# Antibody substitutions against a GIY-YIG domain-containing protein

The target is a GIY-YIG domain-containing protein from Gammaproteobacteria: MANENYWYLYIIETDNGNLYTGITTDVDKRFQQHCDIHLGKVGARGAKYFRTQAPKRIVHIESYENRSLALKREHSVKKMTKAQKMTLIEPVTH

Starting antibody Fv, numbered sequentially along each chain: VH: QVQLQESGPGLVKPSETLSLTCSISGVSISKGLFSWIRQSPGKGLEWIGYIMSGVFISYNPSLKSRLTISVDTSKNQFSLKITSVTAADTAVYYCASAGSISDWGLAYWGQGTPVTVSS VL: EIVLTQSPATLSVSPGGRASLSCRASQSVGSNLSWYQQKPGQAPRLVIYGASNLETDISPRFSGSRSGTDFNLTISRMQSGDFAVYFCQQDYRIRFTFGQGTKLEIK

Co-folded model of the target and the binder:
Amino acid sequence: MANENYWYLYIIETDNGNLYTGITTDVDKRFQQHCDIHLGKVGARGAKYFRTQAPKRIVHIESYENRSLALKREHSVKKMTKAQKMTLIEPVTH
Amino acid sequence: QVQLQESGPGLVKPSETLSLTCSISGVSISKGLFSWIRQSPGKGLEWIGYIMSGVFISYNPSLKSRLTISVDTSKNQFSLKITSVTAADTAVYYCASAGSISDWGLAYWGQGTPVTVSS
Amino acid sequence: EIVLTQSPATLSVSPGGRASLSCRASQSVGSNLSWYQQKPGQAPRLVIYGASNLETDISPRFSGSRSGTDFNLTISRMQSGDFAVYFCQQDYRIRFTFGQGTKLEIK
Repeated sequence: MANENYWYLYIIETDNGNLYTGITTDVDKRFQQHCDIHLGKVGARGAKYFRTQAPKRIVHIESYENRSLALKREHSVKKMTKAQKMTLIEPVTH
Repeated sequence: QVQLQESGPGLVKPSETLSLTCSISGVSISKGLFSWIRQSPGKGLEWIGYIMSGVFISYNPSLKSRLTISVDTSKNQFSLKITSVTAADTAVYYCASAGSISDWGLAYWGQGTPVTVSS
Repeated sequence: EIVLTQSPATLSVSPGGRASLSCRASQSVGSNLSWYQQKPGQAPRLVIYGASNLETDISPRFSGSRSGTDFNLTISRMQSGDFAVYFCQQDYRIRFTFGQGTKLEIK
């Protein structure tokens, strides 16, 4: 379902259990950038947060038609507590 | 509770496309992580790929050029296609899912469906 | 690519004994390692997740541990139902890999 015009909101879990929210057009590439900056690679383009926080894995993704919608969602999700973010992430059982 | 069931043809001719579907109940395909795994007779488990949150797909790099994983949210199903199959693709195919985002151990498995690639 | 190497390939243990199975990762995976039990004709069954957490309804005779990139599954007081093939699996980052398996058989 990757689309060149789509923006994705993603949540990354760190090794110590923290949840980081970001947006990107390419989740695989962005995750690698975060890994690179954590490893201290010269010129790495990952978020500053990951210099000290090890990215473990992506745990949630949403797709949006454009950057503005994804950014609005990112702001909303960043205000959530960890417990609130977990309700987005955990599978719904019936 | 959570149940997964693989379905699809058990016999595929070489060079053709293997196509399987996993039907899911008790949990939504749009949340969490759902994976295809295969096992050749008498051999180990090989991860094929997963879909996460209904939109993010990750593939085994050694198979990626021949793989397509897709989702049908209205039917709560996800599917696997492997193109240009050979005898090396003969295996039991499983779909599986993680029980929790914090713990990505694959807690739920289908019963498995055998697929033979033969002339 | 993260390679998981399991040892030994086959382990023989007497009923009532203790088994220790090893899984080594080729690079750090943190605690993102799970263990599965598989009996003939059945799908794998999750036993341990997150290196050391016991899955629901699994006997506490099973325990998992980690030392760096070395992971162990220990089964105490072996019962007939514990003789099976065991696989480790890592879920670090965005790709999974499985170990090649250890067959645990009756001595």

All structures and outcomes here are predictions from a structural model, plausible but untested by experiment.

## Heavy Ser53→Thr, Val55→Arg and Ile101→Leu

Problem: Evaluate how heavy Ser53→Thr, Val55→Arg and Ile101→Leu affect the starting design.

Solution: The variant probably underperforms it by far, so the start remains the running best. In CDR-H2, Arg55 gains a salt bridge to target Glu62, but positions 53 and 55 both leave target Ile61, and a hydrogen bond to its backbone disappears. In CDR-H3, Leu101 keeps target Ile89 but loses Val59, Met86 and Glu90. The new charge pair apparently cannot offset these losses.

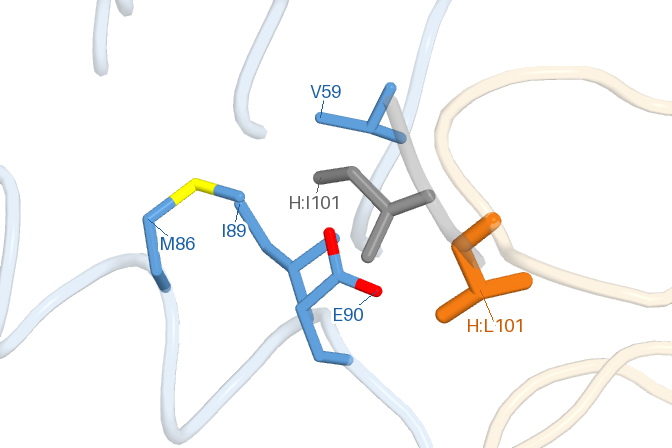
Heavy Ile101→Leu beside target Val59, Met86, Ile89 and Glu90, with the old side chain gray, the new one orange and the target blue. Here and below, any dashes link polar atoms that lie close in one sampled model; the text counts only contacts that most of the models share.

## Light Asn32→Gln

Problem: After light Asn32→Gln, does predicted binding go down?

Solution: No, it goes up, and this variant becomes the running best. Asn32, in CDR-L1, only grazes target Lys56 and Arg57. Glutamine carries the same amide one carbon further, which likely lets it rest against Lys56. Elsewhere, heavy Lys31 gains a hydrogen bond to the backbone of target Leu88.

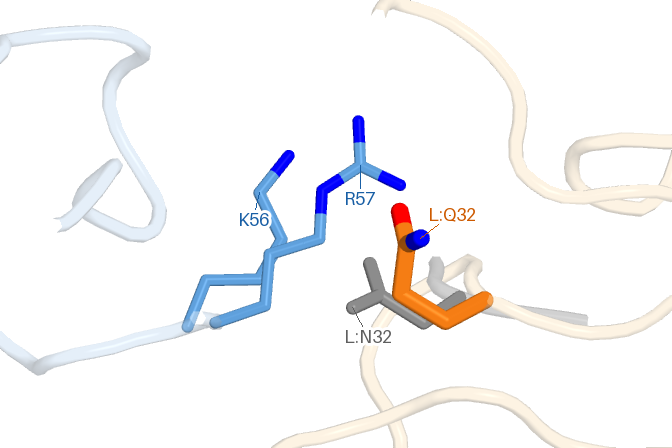
Light Asn32→Gln beside target Lys56 and Arg57.

## Heavy Lys31→Glu and Ile101→Asn, light Arg93→Ser

Problem: Will the target be bound less tightly after heavy Lys31→Glu and Ile101→Asn with light Arg93→Ser?

Solution: Yes, far less tightly by prediction, and the variant is discarded. Before, Lys31 in CDR-H1 hydrogen-bonds to the backbone of target Thr87 and Leu88, Ile101 covers target Val59 and Ile89, and Arg93 in CDR-L3 lies against target Phe31 and Cys35. Afterwards no reliable pose emerges. Glutamate cannot donate lysine's hydrogen bonds and the other replacements offer less nonpolar surface, so any of them could be responsible.

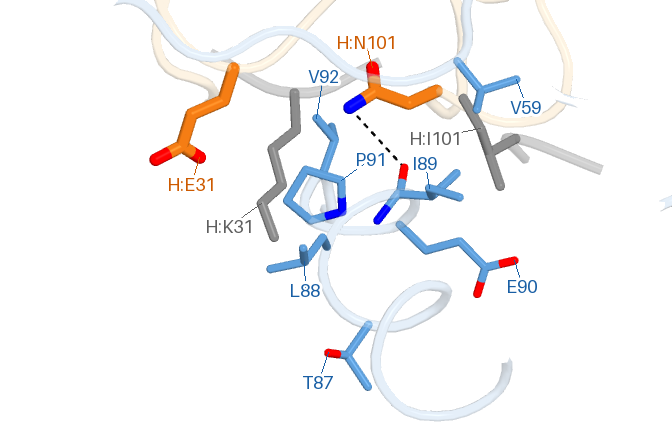
Heavy Ile101→Asn and Lys31→Glu with target Val59 and Thr87 through Val92.

## Heavy Lys31→Arg, light Arg93→Leu and Ile94→Leu

Problem: Evaluate heavy Lys31→Arg with light Arg93→Leu and Ile94→Leu against the running best.

Solution: The variant probably outperforms it, and all three substitutions are kept. Arg31, with more hydrogen-bond donors than lysine, reaches the backbone of target Glu90 as well as Thr87 and Leu88. Leu93 gives up arginine's backbone hydrogen bonds but nestles against target Phe31, Gln32 and Cys35, a largely nonpolar helical patch that plausibly suits leucine. Leu94 retains target Phe31 and Ile58. Their individual contributions cannot be separated.

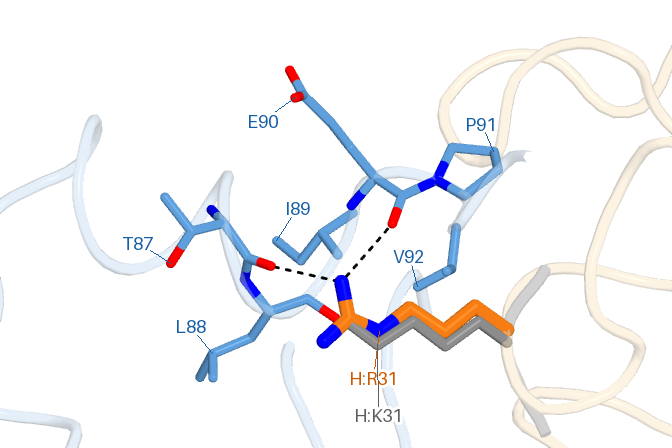
Heavy Lys31→Arg beside target Thr87 through Val92.

## Heavy Val27→Thr and Phe56→Val

Problem: Does predicted binding drop after heavy Val27→Thr and Phe56→Val?

Solution: Yes, steeply, and neither is kept. Heavy Val27 in CDR-H1 only brushes the target's C-terminal tail, and threonine finds no lasting contact. In CDR-H2, Val56 still touches target Val27 and Ile61, but the pose shifts and heavy Arg31 loses its bonds to target Thr87 and Leu88. Valine may be too small to fill the ring's space.

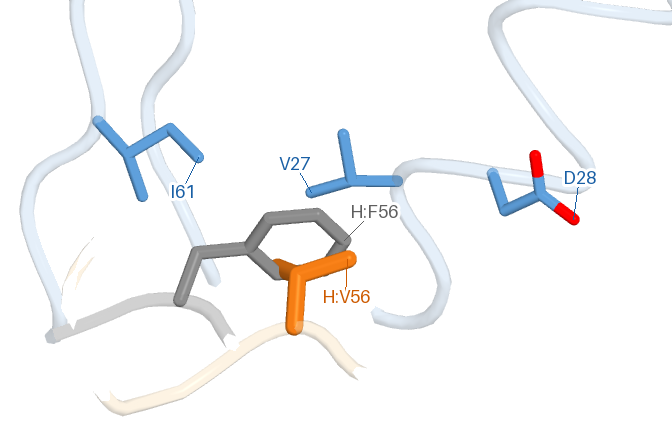
Heavy Phe56→Val with target Val27, Asp28 and Ile61.

## Heavy Ile101→Leu and Asp103→His, light Gln32→Asp

Problem: Is a looser hold expected after heavy Ile101→Leu and Asp103→His with light Gln32→Asp?

Solution: Yes, a much looser one is predicted, so the running best stands. In CDR-H3, His103 loses aspartate's salt bridge to target Arg57, while Leu101 moves from target Ile89 to Val59. Light Asp32 forms its own bridge to Arg57 but abandons target Lys56, including a backbone hydrogen bond. Relocating the negative charge may not be worth losing that bond.

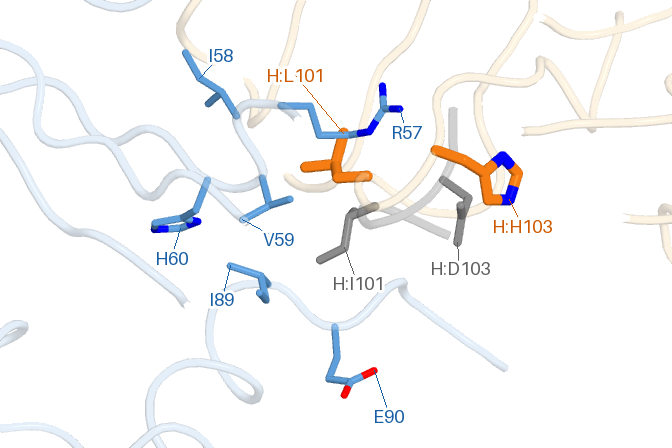
Heavy Ile101→Leu and Asp103→His with target Arg57 through His60, Ile89 and Glu90.

## Heavy Ser53→Asn, Ile101→Leu and Ser102→Thr

Problem: Assess heavy Ser53→Asn, Ile101→Leu and Ser102→Thr against the running best.

Solution: The variant probably does better, and it takes over as running best. Asn53 preserves serine's hydrogen bond to the backbone of target Ile61. Thr102 keeps a backbone bond to target Arg57 but loses a bond to Glu13, and Leu101 again trades target Ile89 for Val59. Heavy Val55 and Phe56 pick up target Ser63 and Tyr8, respectively. No single cause stands out, but Leu101 is evidently tolerated, suggesting that its companion substitutions drove the earlier losses.

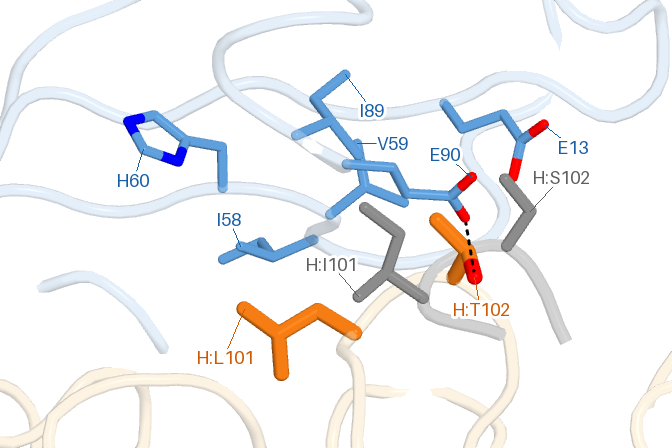
Heavy Ser102→Thr and Ile101→Leu with target Glu13, Ile58, Val59, His60 and Ile89.

## Heavy Phe56→Trp, light Leu93→Ala

Problem: After heavy Phe56→Trp and light Leu93→Ala, does predicted binding weaken?

Solution: No, it stays about level, and the running best is retained. Trp56 keeps target Val27 and Ile61, exchanging Asn3 and Tyr8 for Ile58. The small Ala93 loses target Cys35 and scarcely reaches Phe31. The larger ring may compensate for the shorter side chain, or both changes may matter little.

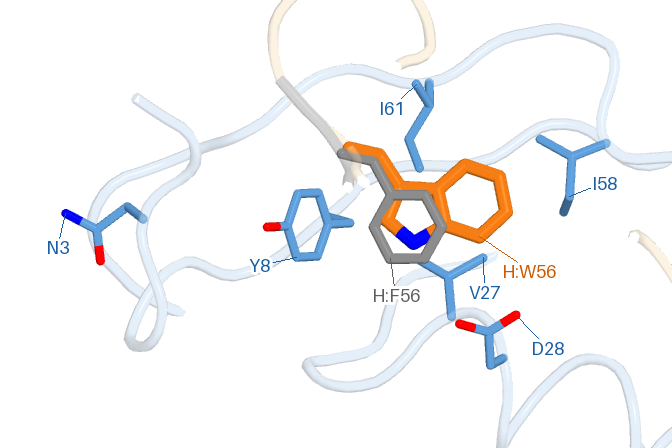
Heavy Phe56→Trp among target Asn3, Tyr8, Val27, Ile58 and Ile61.

## Heavy Ile57→Ser, light Leu94→Tyr

Problem: Will heavy Ile57→Ser and light Leu94→Tyr loosen the predicted hold on the target?

Solution: Yes, greatly, and both are dropped. In CDR-H2, position 57 loses its backbone hydrogen bond to target Asn3 and has no stable partner left. In CDR-L3, Tyr94 keeps target Phe31 and hydrogen-bonds to Asp28, but leaves Ile58. Leucine may fit better between those two hydrophobic residues, though the heavy-chain change could also be responsible.

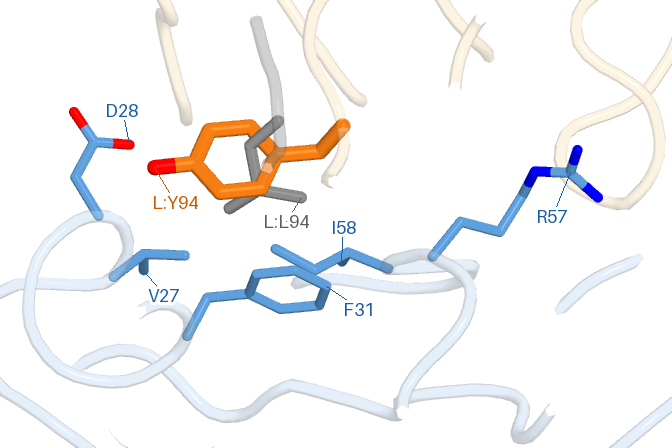
Light Leu94→Tyr with target Asp28, Phe31 and Ile58.

## Heavy Phe56→Ile and Ser58→Glu

Problem: Evaluate how heavy Phe56→Ile and Ser58→Glu compare with the running best.

Solution: The pair probably falls far short and is set aside. Beforehand, Phe56 lies against target Asn3, Tyr8, Val27 and Ile61, and Ser58, also in CDR-H2, hydrogen-bonds to target Asp28. The variant cannot be placed on the target with confidence. Both removing the ring and bringing a negative charge near Asp28 are plausible causes.

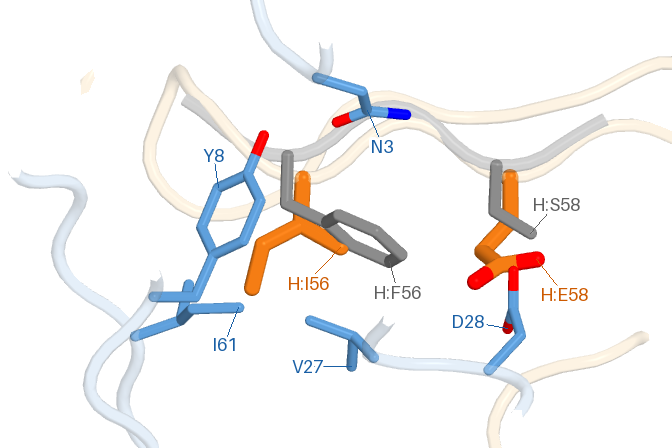
Heavy Phe56→Ile and Ser58→Glu laid onto the earlier design's pose, with target Tyr8, Val27, Asp28 and Ile61.

## Heavy Val55→Glu

Problem: Does heavy Val55→Glu lower the predicted binding?

Solution: Yes, sharply, so valine stays. Val55 lies along target Ile61, Glu62 and Ser63 and makes a backbone hydrogen bond to Tyr8. Glu55 hydrogen-bonds to Ser63 but loses the other partners. Repulsion from Glu62 may contribute, but since arginine here also accompanied a large loss, this strand more likely favors a compact, uncharged side chain.

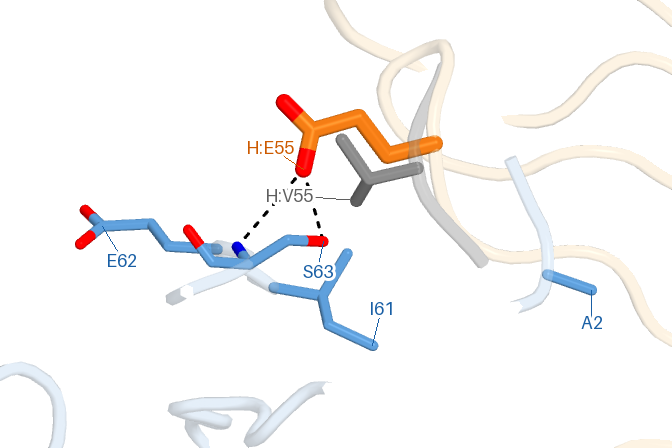
Heavy Val55→Glu beside target Ile61, Glu62 and Ser63.

## Heavy Ser58→Arg

Problem: Will the target be held less tightly after heavy Ser58→Arg?

Solution: Yes, weaker binding is predicted, and arginine is not adopted. It replaces serine's hydrogen bond to target Asp28 with a salt bridge and packing, while heavy Phe56 loses target Tyr8. The contacts do not clearly explain the decline, but complementary charge alone is evidently not enough here.

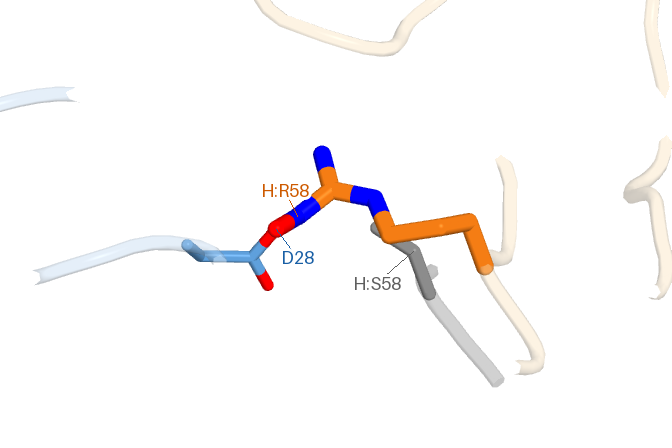
Heavy Ser58→Arg beside target Asp28.

## Heavy Leu101→Tyr and Trp104→Tyr, light Leu93→Phe

Problem: Weigh heavy Leu101→Tyr and Trp104→Tyr with light Leu93→Phe against the running best.

Solution: The variant probably fares far worse and is not carried forward. Tyr101 leaves target Val59 for Pro91. Tyr104, in CDR-H3, keeps target Arg57 and adds a hydrogen bond to the Ile58 backbone, while Phe93 adds target Gln32 to Phe31 and Cys35. However, the pose shifts, and heavy Asn53 and Val55 stop packing against target Ile61. The new rings may be accommodated at the expense of CDR-H2.

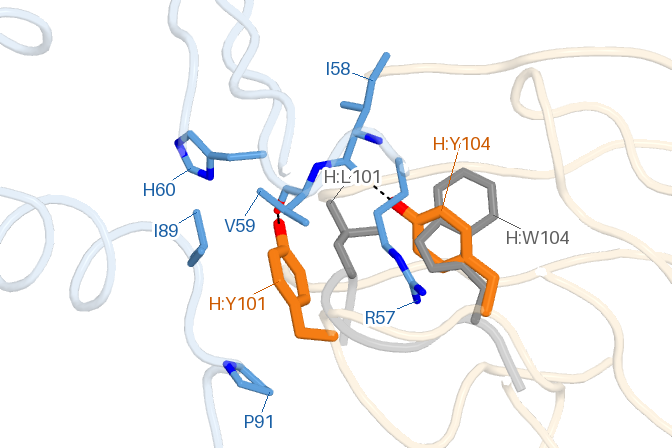
Heavy Leu101→Tyr and Trp104→Tyr with target Arg57, Ile58, Val59 and Pro91.

## Heavy Ser58→Leu and Gly99→Lys

Problem: After heavy Ser58→Leu and Gly99→Lys, does predicted binding fall?

Solution: No, it rises, giving a new running best. Leu58 rests against target Asp28 instead of hydrogen-bonding to it, and light Arg95 gains a salt bridge to that aspartate. An uncharged neighbor may leave the carboxylate free for Arg95. Position 99 in CDR-H3 makes no persistent target contact before or after, so any effect of lysine is probably indirect. Neither substitution is tested alone.

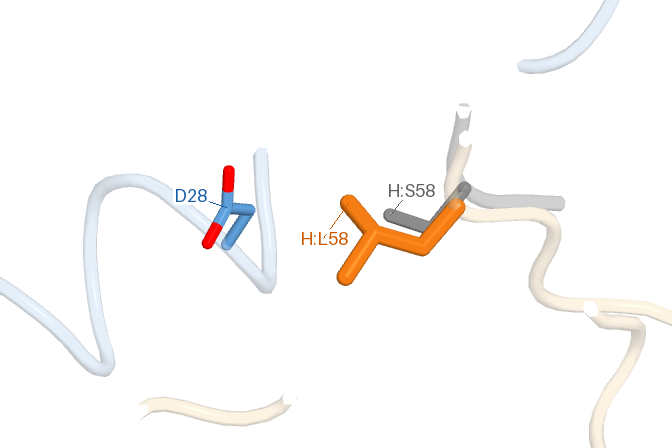
Heavy Ser58→Leu beside target Asp28.

## Light Gln32→Thr, Asp91→Glu and Arg95→Phe

Problem: Is the target expected to be bound less tightly after light Gln32→Thr, Asp91→Glu and Arg95→Phe?

Solution: Yes, the predicted hold weakens, and the running best is unchanged. The shorter Thr32 still touches target Lys56 but loses the bond to its backbone and the contact with Arg57. In CDR-L3, Glu91 preserves the salt bridge to target Arg57, whereas Phe95 forfeits the one to Asp28. These losses seem to outweigh new contacts from light Tyr92 to target Asp15 and Lys56.

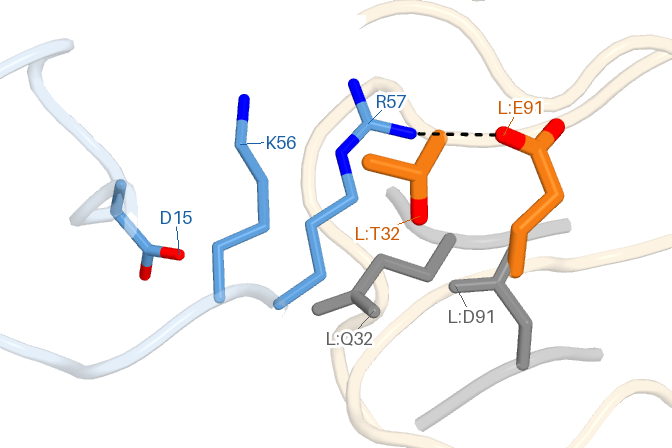
Light Gln32→Thr and Asp91→Glu with target Asp15, Lys56 and Arg57.

## Heavy Phe56→Val and Leu58→Arg, light Arg95→His

Problem: Evaluate heavy Phe56→Val and Leu58→Arg with light Arg95→His against the running best.

Solution: The variant probably trails it badly and is rejected. No dependable pose is found. The substitutions remove the ring against target Val27 and Ile61 and replace both partners of target Asp28, with histidine shorter than arginine and mostly neutral. Blame cannot be divided, although Val56 and Arg58 each appear in an earlier losing variant.

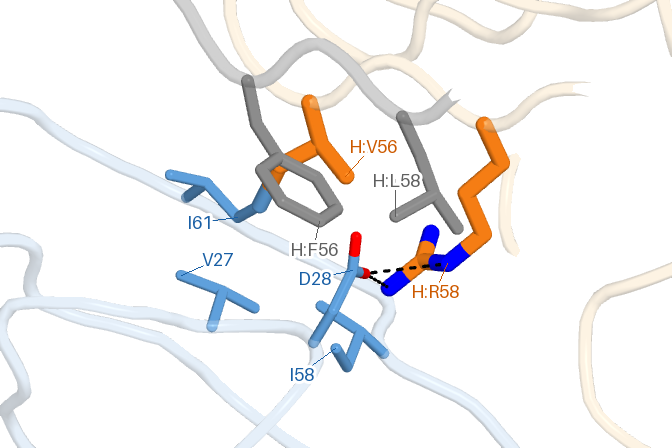
Heavy Phe56→Val and Leu58→Arg with target Val27, Asp28, Ile58 and Ile61.

## The overall best design

The best design is the variant that adds heavy Ser58→Leu and Gly99→Lys. It also carries heavy Lys31→Arg, Ser53→Asn, Ile101→Leu and Ser102→Thr, and light Asn32→Gln, Arg93→Leu and Ile94→Leu. It is predicted to bind far better than the start, with a confidently modelled interface.

Its sequences: VH: QVQLQESGPGLVKPSETLSLTCSISGVSISRGLFSWIRQSPGKGLEWIGYIMNGVFILYNPSLKSRLTISVDTSKNQFSLKITSVTAADTAVYYCASAKSLTDWGLAYWGQGTPVTVSS VL: EIVLTQSPATLSVSPGGRASLSCRASQSVGSQLSWYQQKPGQAPRLVIYGASNLETDISPRFSGSRSGTDFNLTISRMQSGDFAVYFCQQDYLLRFTFGQGTKLEIK

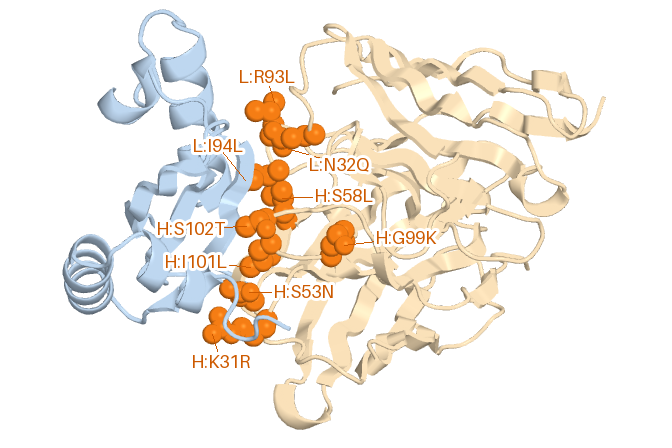
The final complex, with the target pale blue, the binder pale orange and side chains that differ from the start as orange spheres.

## What this target wants from a binder

Along the target strand from Lys56 to Ser63, the predictions favor backbone hydrogen bonds backed by nonpolar packing. Light Gln32 reaches target Lys56, heavy Thr102 bonds to Arg57, and heavy Asn53 bonds to the Ile61 backbone. Heavy Met52, Val55 and Leu101 provide hydrophobic cover, while an aromatic ring at heavy 56 spans target Val27 and Ile61.

Charge is favored at particular spots: an acid at light 91 for target Arg57, with heavy Trp104 alongside; arginine at light 95 for target Asp28; and arginine at heavy 31 for the target Leu88 backbone. Leucines at heavy 58 and light 93 and 94 suit the target helix from Asp28 to Cys35.

The predictions discourage charged residues at heavy 55 and 58, even when they form new polar contacts. With less certainty, because these changes come in groups, they also discourage replacing the heavy 56 ring with valine or isoleucine, tyrosine at heavy 101 or light 94, shortening light Gln32, and removing the positive charge at heavy 31 or light 95.